# Fitting a nanobody to a SecDF P1 head subdomain

How does a binder cover a greasy patch that has acids around its edge? This site, on a SecDF P1 head subdomain protein from Hyphomicrobiales, mixes exposed nonpolar side chains with aspartates, which are costly to shield from water unless they find polar partners.

Target sequence: MRLHFALAIGAWIGAATASVFADPLSLSVTKAQATIDPGTGLPVLNLELTPDSRTAFGVWTSDLVGKQITVSIDGIPVISPVVREPIRAGKLQISGDSSMKQLQDWAQRITEGQSKIAVDLKTD

Starting nanobody: DVQLVESGGGLVQPGGSLRLSCAASESIISIYLLAWYRQGPGEQRELVAVINKDGSAGYADSVKGRFTISRDNAKNMVYLLMSNLRPEDTAVYYCNRFLGTPWGQGTQVTVSS

Modelled complex:
């Protein structure tokens, strides 16, 4: 029970809720590419993780089957899927309402190291 | 913030074994991913192993089958059992949260060739 709240907060108090929610996991990406999903016809962003992030993500998701997580780009939530099985392949696909242009911009920024990917347990 | 202090390094011959320990200043039960990293001379720090809260673990390809990470949440300890050591395992070993900062002082492992 280490709920630093948190909250609490004041200037220096950054410890809100420490996130009773989870320790966000940063992910490093070797390749990002926006494509059209042939099954839906919709734009998707495909991410290929570095070997270290693939290993960490597989281990992180192994305890989260059935839970909802949030994928964020530069701190902005973009999708919140439910984990159906541990994700060990080191590949992640972002689908949703984003346009191809937006996904291409993210793909470029991620590839250039200008944008960061993180995952976190979604709280309700 | 939790402090993590590494120990157990030393000089061993090729083929030997060592167990590294990592003592935490506070409870680690809520920390999802704890990891061991290493940095050889003139090299970048690299992930060696990572362990989740439930004890499931992952390893870098270079150490898979030879190293075992474990954690004891009740004792606030993380361990790395290293077997069949090779000269290329020579490095300073660090314990941290996955992609955490800051780094501790580490513990030196030297495998003589």
């Amino acid at each position: 029970m280490r709920l630093h709240f948190a909250l609490a907060i004041g200037a220096w108090i950054g410890a809100a809720t420490a996130s009773v929610f989870a320790d966000p996991l940063s992910l490093s990406v070797t390749k990002a590419q926006a494509t059209i999903d042939p099954g839906t016809g919709l734009p998707v962003l495909n991410l290929e993780l570095t070997p270290d992030s693939r290993t960490a993500f597989g281990v992180w998701t192994s305890d989260l089957v059935g839970k909802q997580i949030t994928v964020s780009i530069d701190g902005i939530p973009v999708i919140s899927p439910v984990v159906r099985e541990p994700i060990r392949a080191g590949k992640l696909q972002i689908s949703g309402d984003s346009s191809m242009k937006q996904l291409q911009d993210w793909a470029q920024r991620i590839t250039e190291g200008q944008s960061k990917i993180a995952v976190d347990l979604k709280t309700d | 913030d939790v402090q993590l202090v590494e120990s157990g390094g030393g000089l061993v011959q090729p083929g030997g074994s060592l167990r590294l320990s990592c003592a935490a200043s506070e409870s680690i039960i809520s920390i999802y991913l704890l990891a061991w990293y290493r940095q050889g001379p003139g090299e970048q720090r690299e992930l060696v192993a990572v362990i989740n809260k439930d004890g499931s673990a992952g390893y870098a390809d270079s150490v898979k089958g030879r190293f075992t990470i474990s954690r004891d949440n009740a004792k606030n300890m993380v361990y790395l059992l290293m077997s069949n050591l090779r000269p290329e395992d020579t490095a300073v070993y660090y314990c941290n949260r996955f992609l955490g900062t800051p780094w501790g002082q580490g513990t030196q492992v030297t495998v003589s060739s």

Numbering runs sequentially along each chain, without an antibody scheme. Every structure and outcome here is a computed prediction, not a laboratory measurement.

The target offers a helical stretch from D52 to D63 and a loop from S19 to S26. Initially, the binder's CDR1 and CDR2 meet the helix around V59 and W60, while CDR3 reaches the loop. Each variant is compared with the parent sequence, the best design so far.

## CDR2 and the target helix

Problem: What would you expect from the binder mutation N52->E?

Solution: Expect much weaker predicted binding. Binder N52 rests on target V59 and hydrogen-bonds to its backbone, whereas the variant cannot be placed reliably. Glutamate cannot donate such a bond, and its charge probably sits badly near target D63.

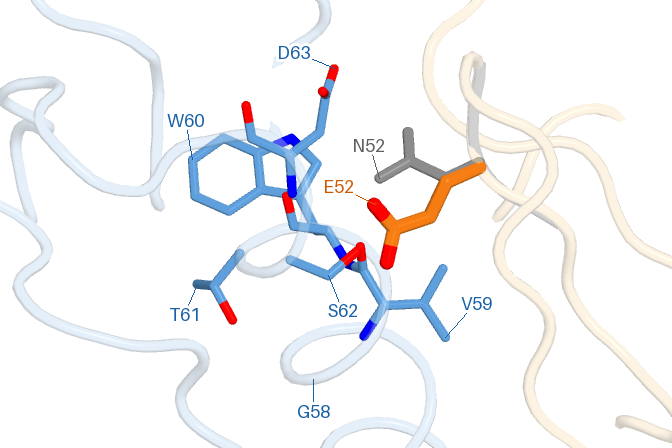
N52->E overlaid on the earlier pose near target V59, W60 and D63, with the old side chain gray, the new orange and target residues blue. Here and below, any dashes link polar atoms that lie close in one sampled model; the text goes by what most predictions agree on, which may be fewer bonds.

Problem: I51->L would impair recognition of the target. True?

Solution: True, recognition is predicted to suffer. Binder I51 only grazes target V59, yet leucine leaves the pose uncertain. Contacts do not explain this; the altered branching may disturb CDR2's shape.

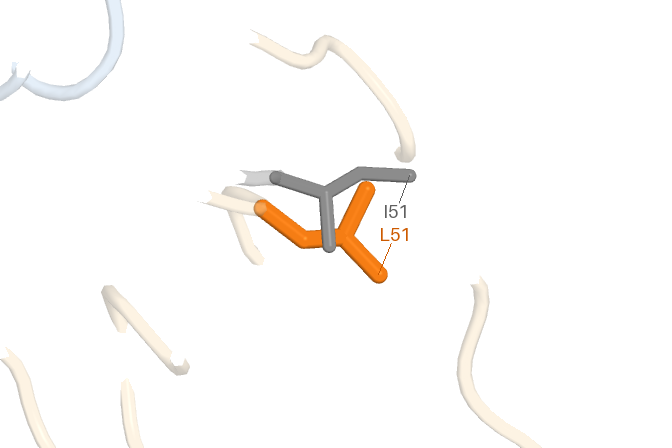
I51->L, with no target residue near enough to draw.

Problem: How is binding affected by N52->S?

Solution: Very positively, in the prediction. Serine trades the backbone bond to target V59 for a hydrogen bond to target D63. Binder S56 also bonds to D63, and binder Y32 leaves target L64 and gains A22 and D23. The smaller side chain seems to let hydroxyls gather around the acid. This variant becomes the parent sequence.

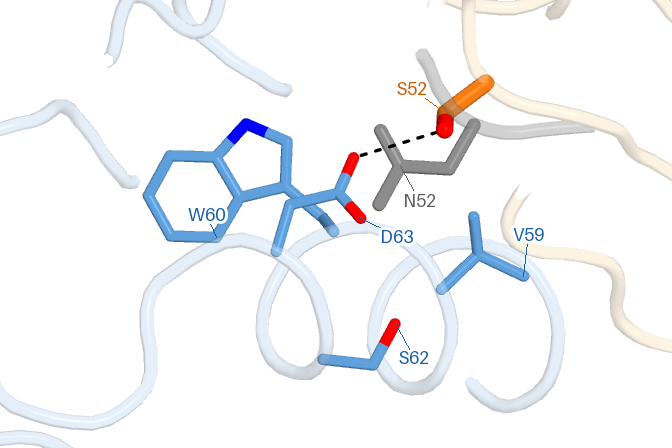
N52->S beside target V59, W60, S62 and D63.

Problem: Does the G58->K variant bind less or more avidly than the parent sequence?

Solution: Far less avidly, by prediction. Binder G58 just brushes target T55 and V59, and with lysine no dependable pose emerges. There may be no room for a long side chain.

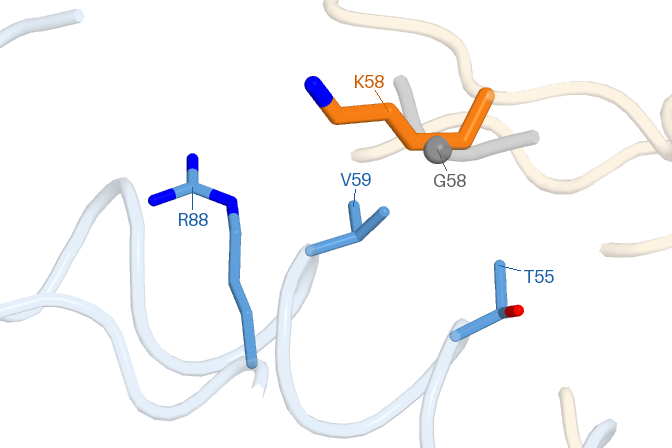
G58->K near target T55, V59 and R88.

Problem: True or false: the S52->T variant binds less tightly than the parent sequence.

Solution: True, its predicted binding is much weaker. Threonine keeps the hydrogen bond to target D63 and adds packing against V59 and D63, but binder Y32 loses its packing on target A22, D23 and D63. The extra methyl apparently unsettles the neighboring fit.

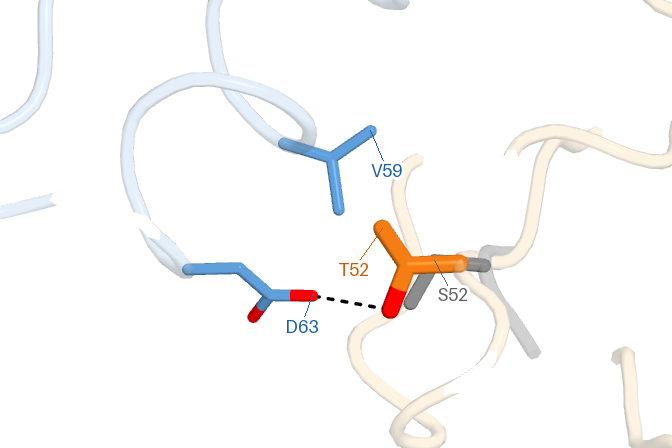
S52->T beside target V59 and D63.

## The surrounding loop contacts

Problem: Is Y32->H affinity-enhancing, affinity-reducing or affinity-neutral?

Solution: Affinity-neutral, as modelled. In CDR1, binder Y32 lies against target A22, D23, W60 and D63, hydrogen-bonding to D63. Histidine keeps that bond and adds bonds to W60 and, through backbone, D23, while binder framework residues L47 and D61 lose polar links. Either polar ring seems acceptable, and tyrosine stays.

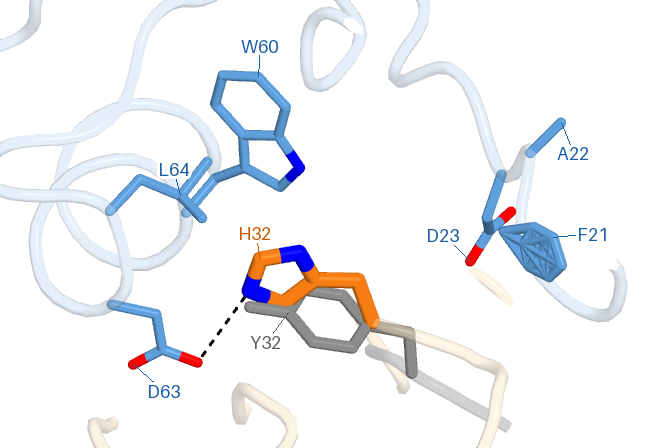
Y32->H among target A22, D23, W60, D63 and L64.

Problem: What would you expect from S56->R together with Y59->H?

Solution: Expect weaker predicted binding. Arginine replaces serine's hydrogen bond to target D63 with a salt bridge and lies against S62. Binder position 59 skims target T55 either way, and binder F98 loses target D52. Neither mutation can be blamed alone, but a new salt bridge is no guarantee of improvement.

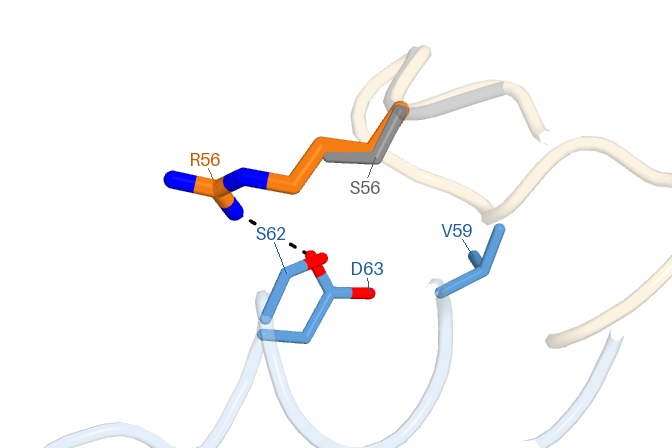
S56->R near target V59, S62 and D63, with the old binder overlaid on the new pose.

Problem: Y59->S with L99->I would impair recognition. True?

Solution: True, predicted recognition declines. Binder position 59 remains marginal, while CDR3 position 99 shifts from target S26 to P24. Binder Y32 loses packing on target D63, and binder F98 on target D52. Those losses may matter, though either mutation could cause them.

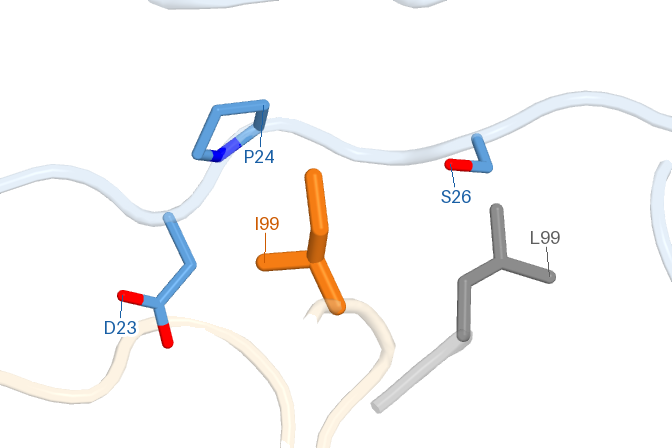
L99->I near target D23, P24 and S26, with the old binder overlaid on the new pose.

## Around target D63 and its neighbors

Problem: How is binding affected by D54->R?

Solution: Positively, according to the prediction. Binder D54 holds a negative charge close to target D63. Arginine instead lies against D63 and hydrogen-bonds to its backbone, although binder Y32 loses target A22. Relief of repulsion plausibly contributes, along with the new contacts. This variant is the new parent sequence.

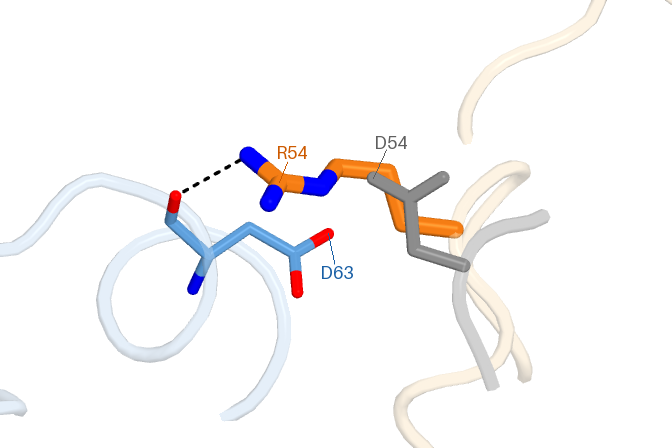
D54->R beside target D63.

Problem: With V50->Q and S56->N, does the variant bind less or more avidly than the parent sequence?

Solution: Much less avidly, as computed. Binder V50 covers target T55 and V59, and binder S56 bonds to target D63; the variant has no trustworthy pose. A polar amide may suit valine's greasy spot poorly, but the two effects cannot be separated.

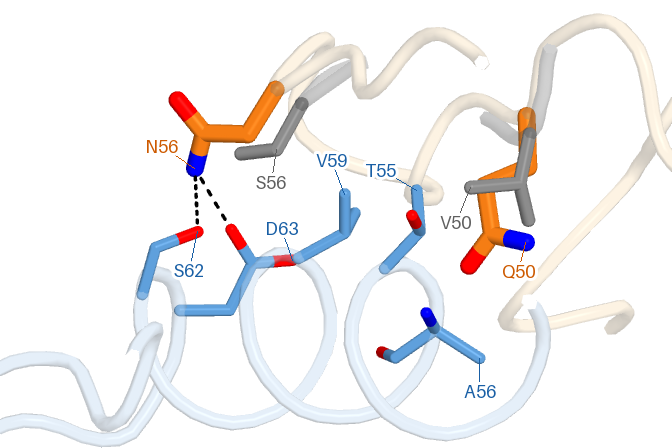
V50->Q and S56->N near target T55, A56, V59, S62 and D63.

Problem: True or false: the S56->T variant binds less tightly than the parent sequence.

Solution: False; predicted binding is roughly equal. Threonine preserves the hydrogen bond to target D63 and adds contact with V59. Binder position 56 seems to have room for the methyl that position 52 does not tolerate. The parent sequence is unchanged.

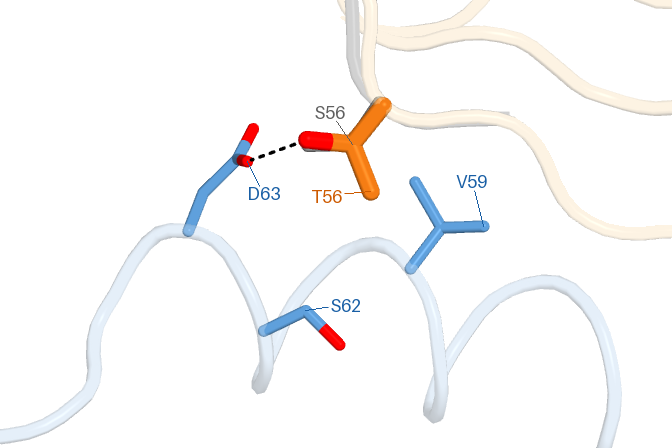
S56->T beside target V59, S62 and D63.

Problem: How would you categorise S30->A: affinity-enhancing, affinity-reducing or affinity-neutral?

Solution: Affinity-neutral in the prediction. Binder S30 hardly reaches target D23, and alanine makes no lasting contact. Other contacts shift without net effect, suggesting that this CDR1 hydroxyl contributes little. Serine stays.

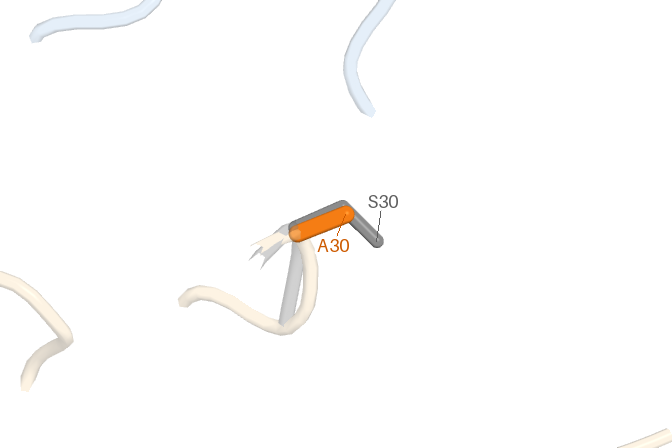
S30->A, with the old binder overlaid on the new pose and no target residue near enough to draw.

Problem: What would you expect from S52->V?

Solution: Expect far weaker predicted binding. Valine presses on target V59 and D63 but cannot replace serine's hydrogen bond, and binder R54 loses its bond to the D63 backbone. Since threonine also fares badly, branching probably hurts as well as the missing hydroxyl.

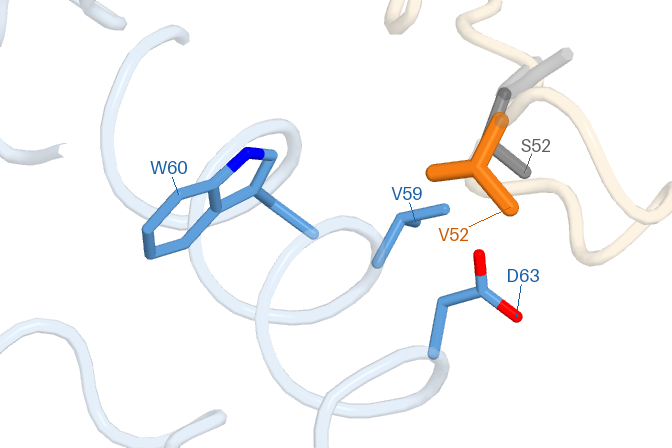
S52->V beside target V59, W60 and D63.

Problem: R54->G would impair recognition. True?

Solution: True, modelled recognition worsens. Glycine scarcely meets target D63, giving up arginine's packing and hydrogen bond, and binder L47 loses its backbone bond to target D52. Arginine thus appears to offer more than the mere absence of an acid.

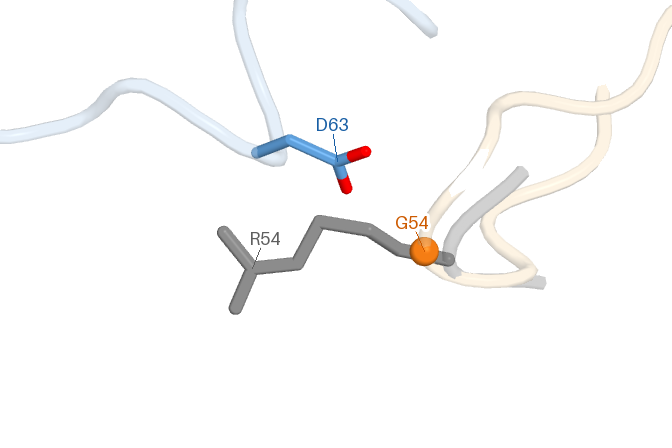
R54->G beside target D63.

Problem: How is binding affected by R54->G combined with L99->G?

Solution: It isn't, really, in the prediction. Binder G54 now makes a backbone hydrogen bond with target D63, while binder position 99 lets go of target S26. L99->G seems to offset the cost of R54->G, perhaps by letting the binder settle differently. The parent sequence keeps R54 and L99.

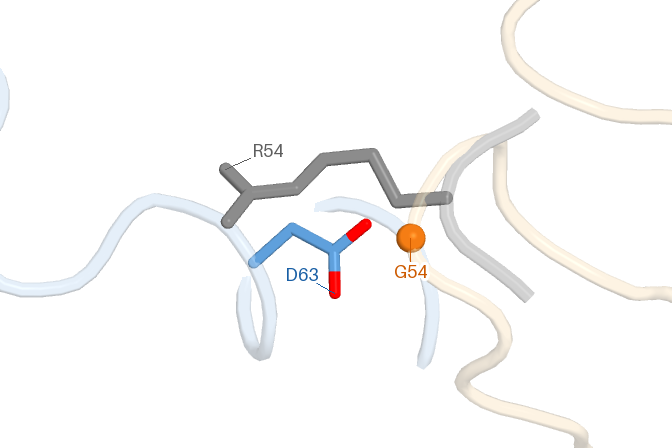
R54->G, from the double variant, beside target D63.

Problem: Does the S52->H variant bind less or more avidly than the parent sequence?

Solution: Far less avidly, the prediction says. Histidine leans on target V59 and W60 instead of bonding to D63, and binder Y32 loses its hold on D63 too. Salt bridges from binder R54 to target D63 and binder R97 to target D23 do not compensate. The ring is probably too bulky.

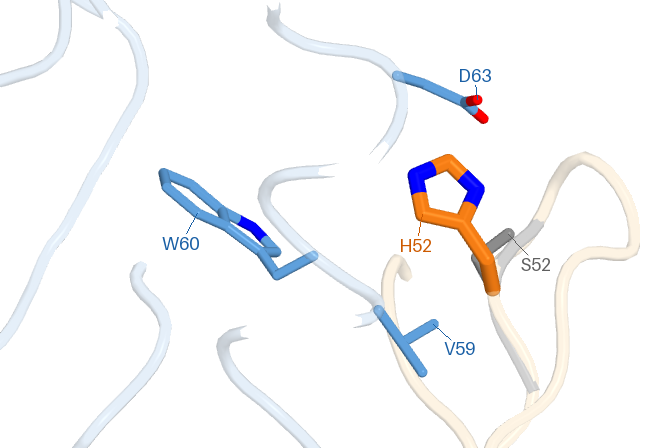
S52->H near target V59, W60 and D63, with the old binder overlaid on the new pose.

Problem: True or false: the variant with S56->T and Y59->A binds less tightly than the parent sequence.

Solution: False; it is predicted to bind more tightly. Threonine again bonds to target D63 and touches V59, and binder position 59 still only skims target T55. Binder Y32 regains target A22, while binder L33 loses target L25. Because S56->T alone is neutral, Y59->A seems to make the difference, by itself or in partnership, though its contacts do not show why. Both mutations are kept.

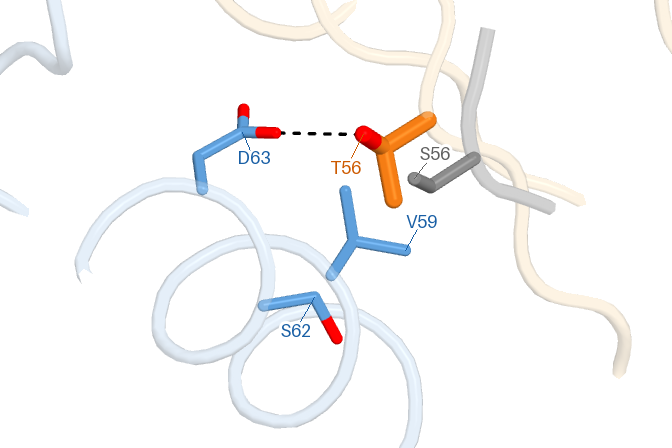
S56->T, from the double variant, beside target V59, S62 and D63.

## The interface as a whole

The best design carries N52->S, D54->R, S56->T and Y59->A. Its modelled interface is confident, and its predicted binding is far better than at the start.

Final nanobody: DVQLVESGGGLVQPGGSLRLSCAASESIISIYLLAWYRQGPGEQRELVAVISKRGTAGAADSVKGRFTISRDNAKNMVYLLMSNLRPEDTAVYYCNRFLGTPWGQGTQVTVSS

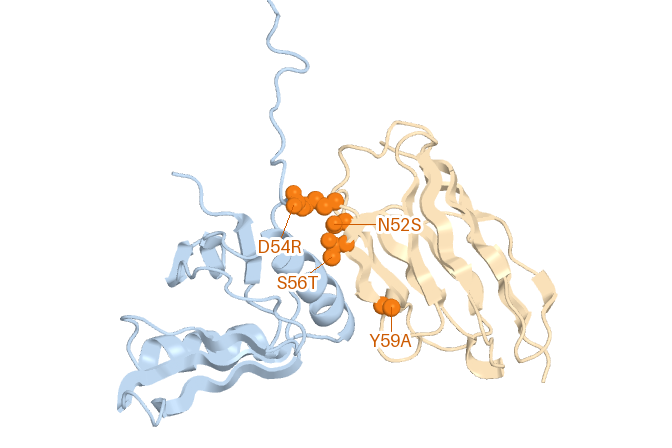
The final complex, with the target pale blue, the binder pale orange and side chains that differ from the start as orange spheres.

What, then, does this target want? The predictions favor surrounding target D63 with hydrogen-bond donors. Binder position 52 is the strictest tested, preferring small, unbranched serine. Position 56 accepts serine or threonine, and position 32 tyrosine or histidine. At 54 they favor arginine, which in the final model forms a salt bridge with D63 and touches target F21.

Nonpolar contacts complete the modelled fit: binder V50 on target T55 and V59, binder L47 on target D52 and T55, and binder F98 on target L25, D52 and A56. At the edges, binder K53 bonds to the backbone of target S19, and binder D61 pairs with target R54.

The predictions also favor keeping binder I51 and G58, with alanine at 59 alongside T56. They argue against acids at binder positions 52 and 54, branching or bulk at 52, and lysine at 58. Added contacts appear to be poor compensation for disturbing the hydroxyls around target D63.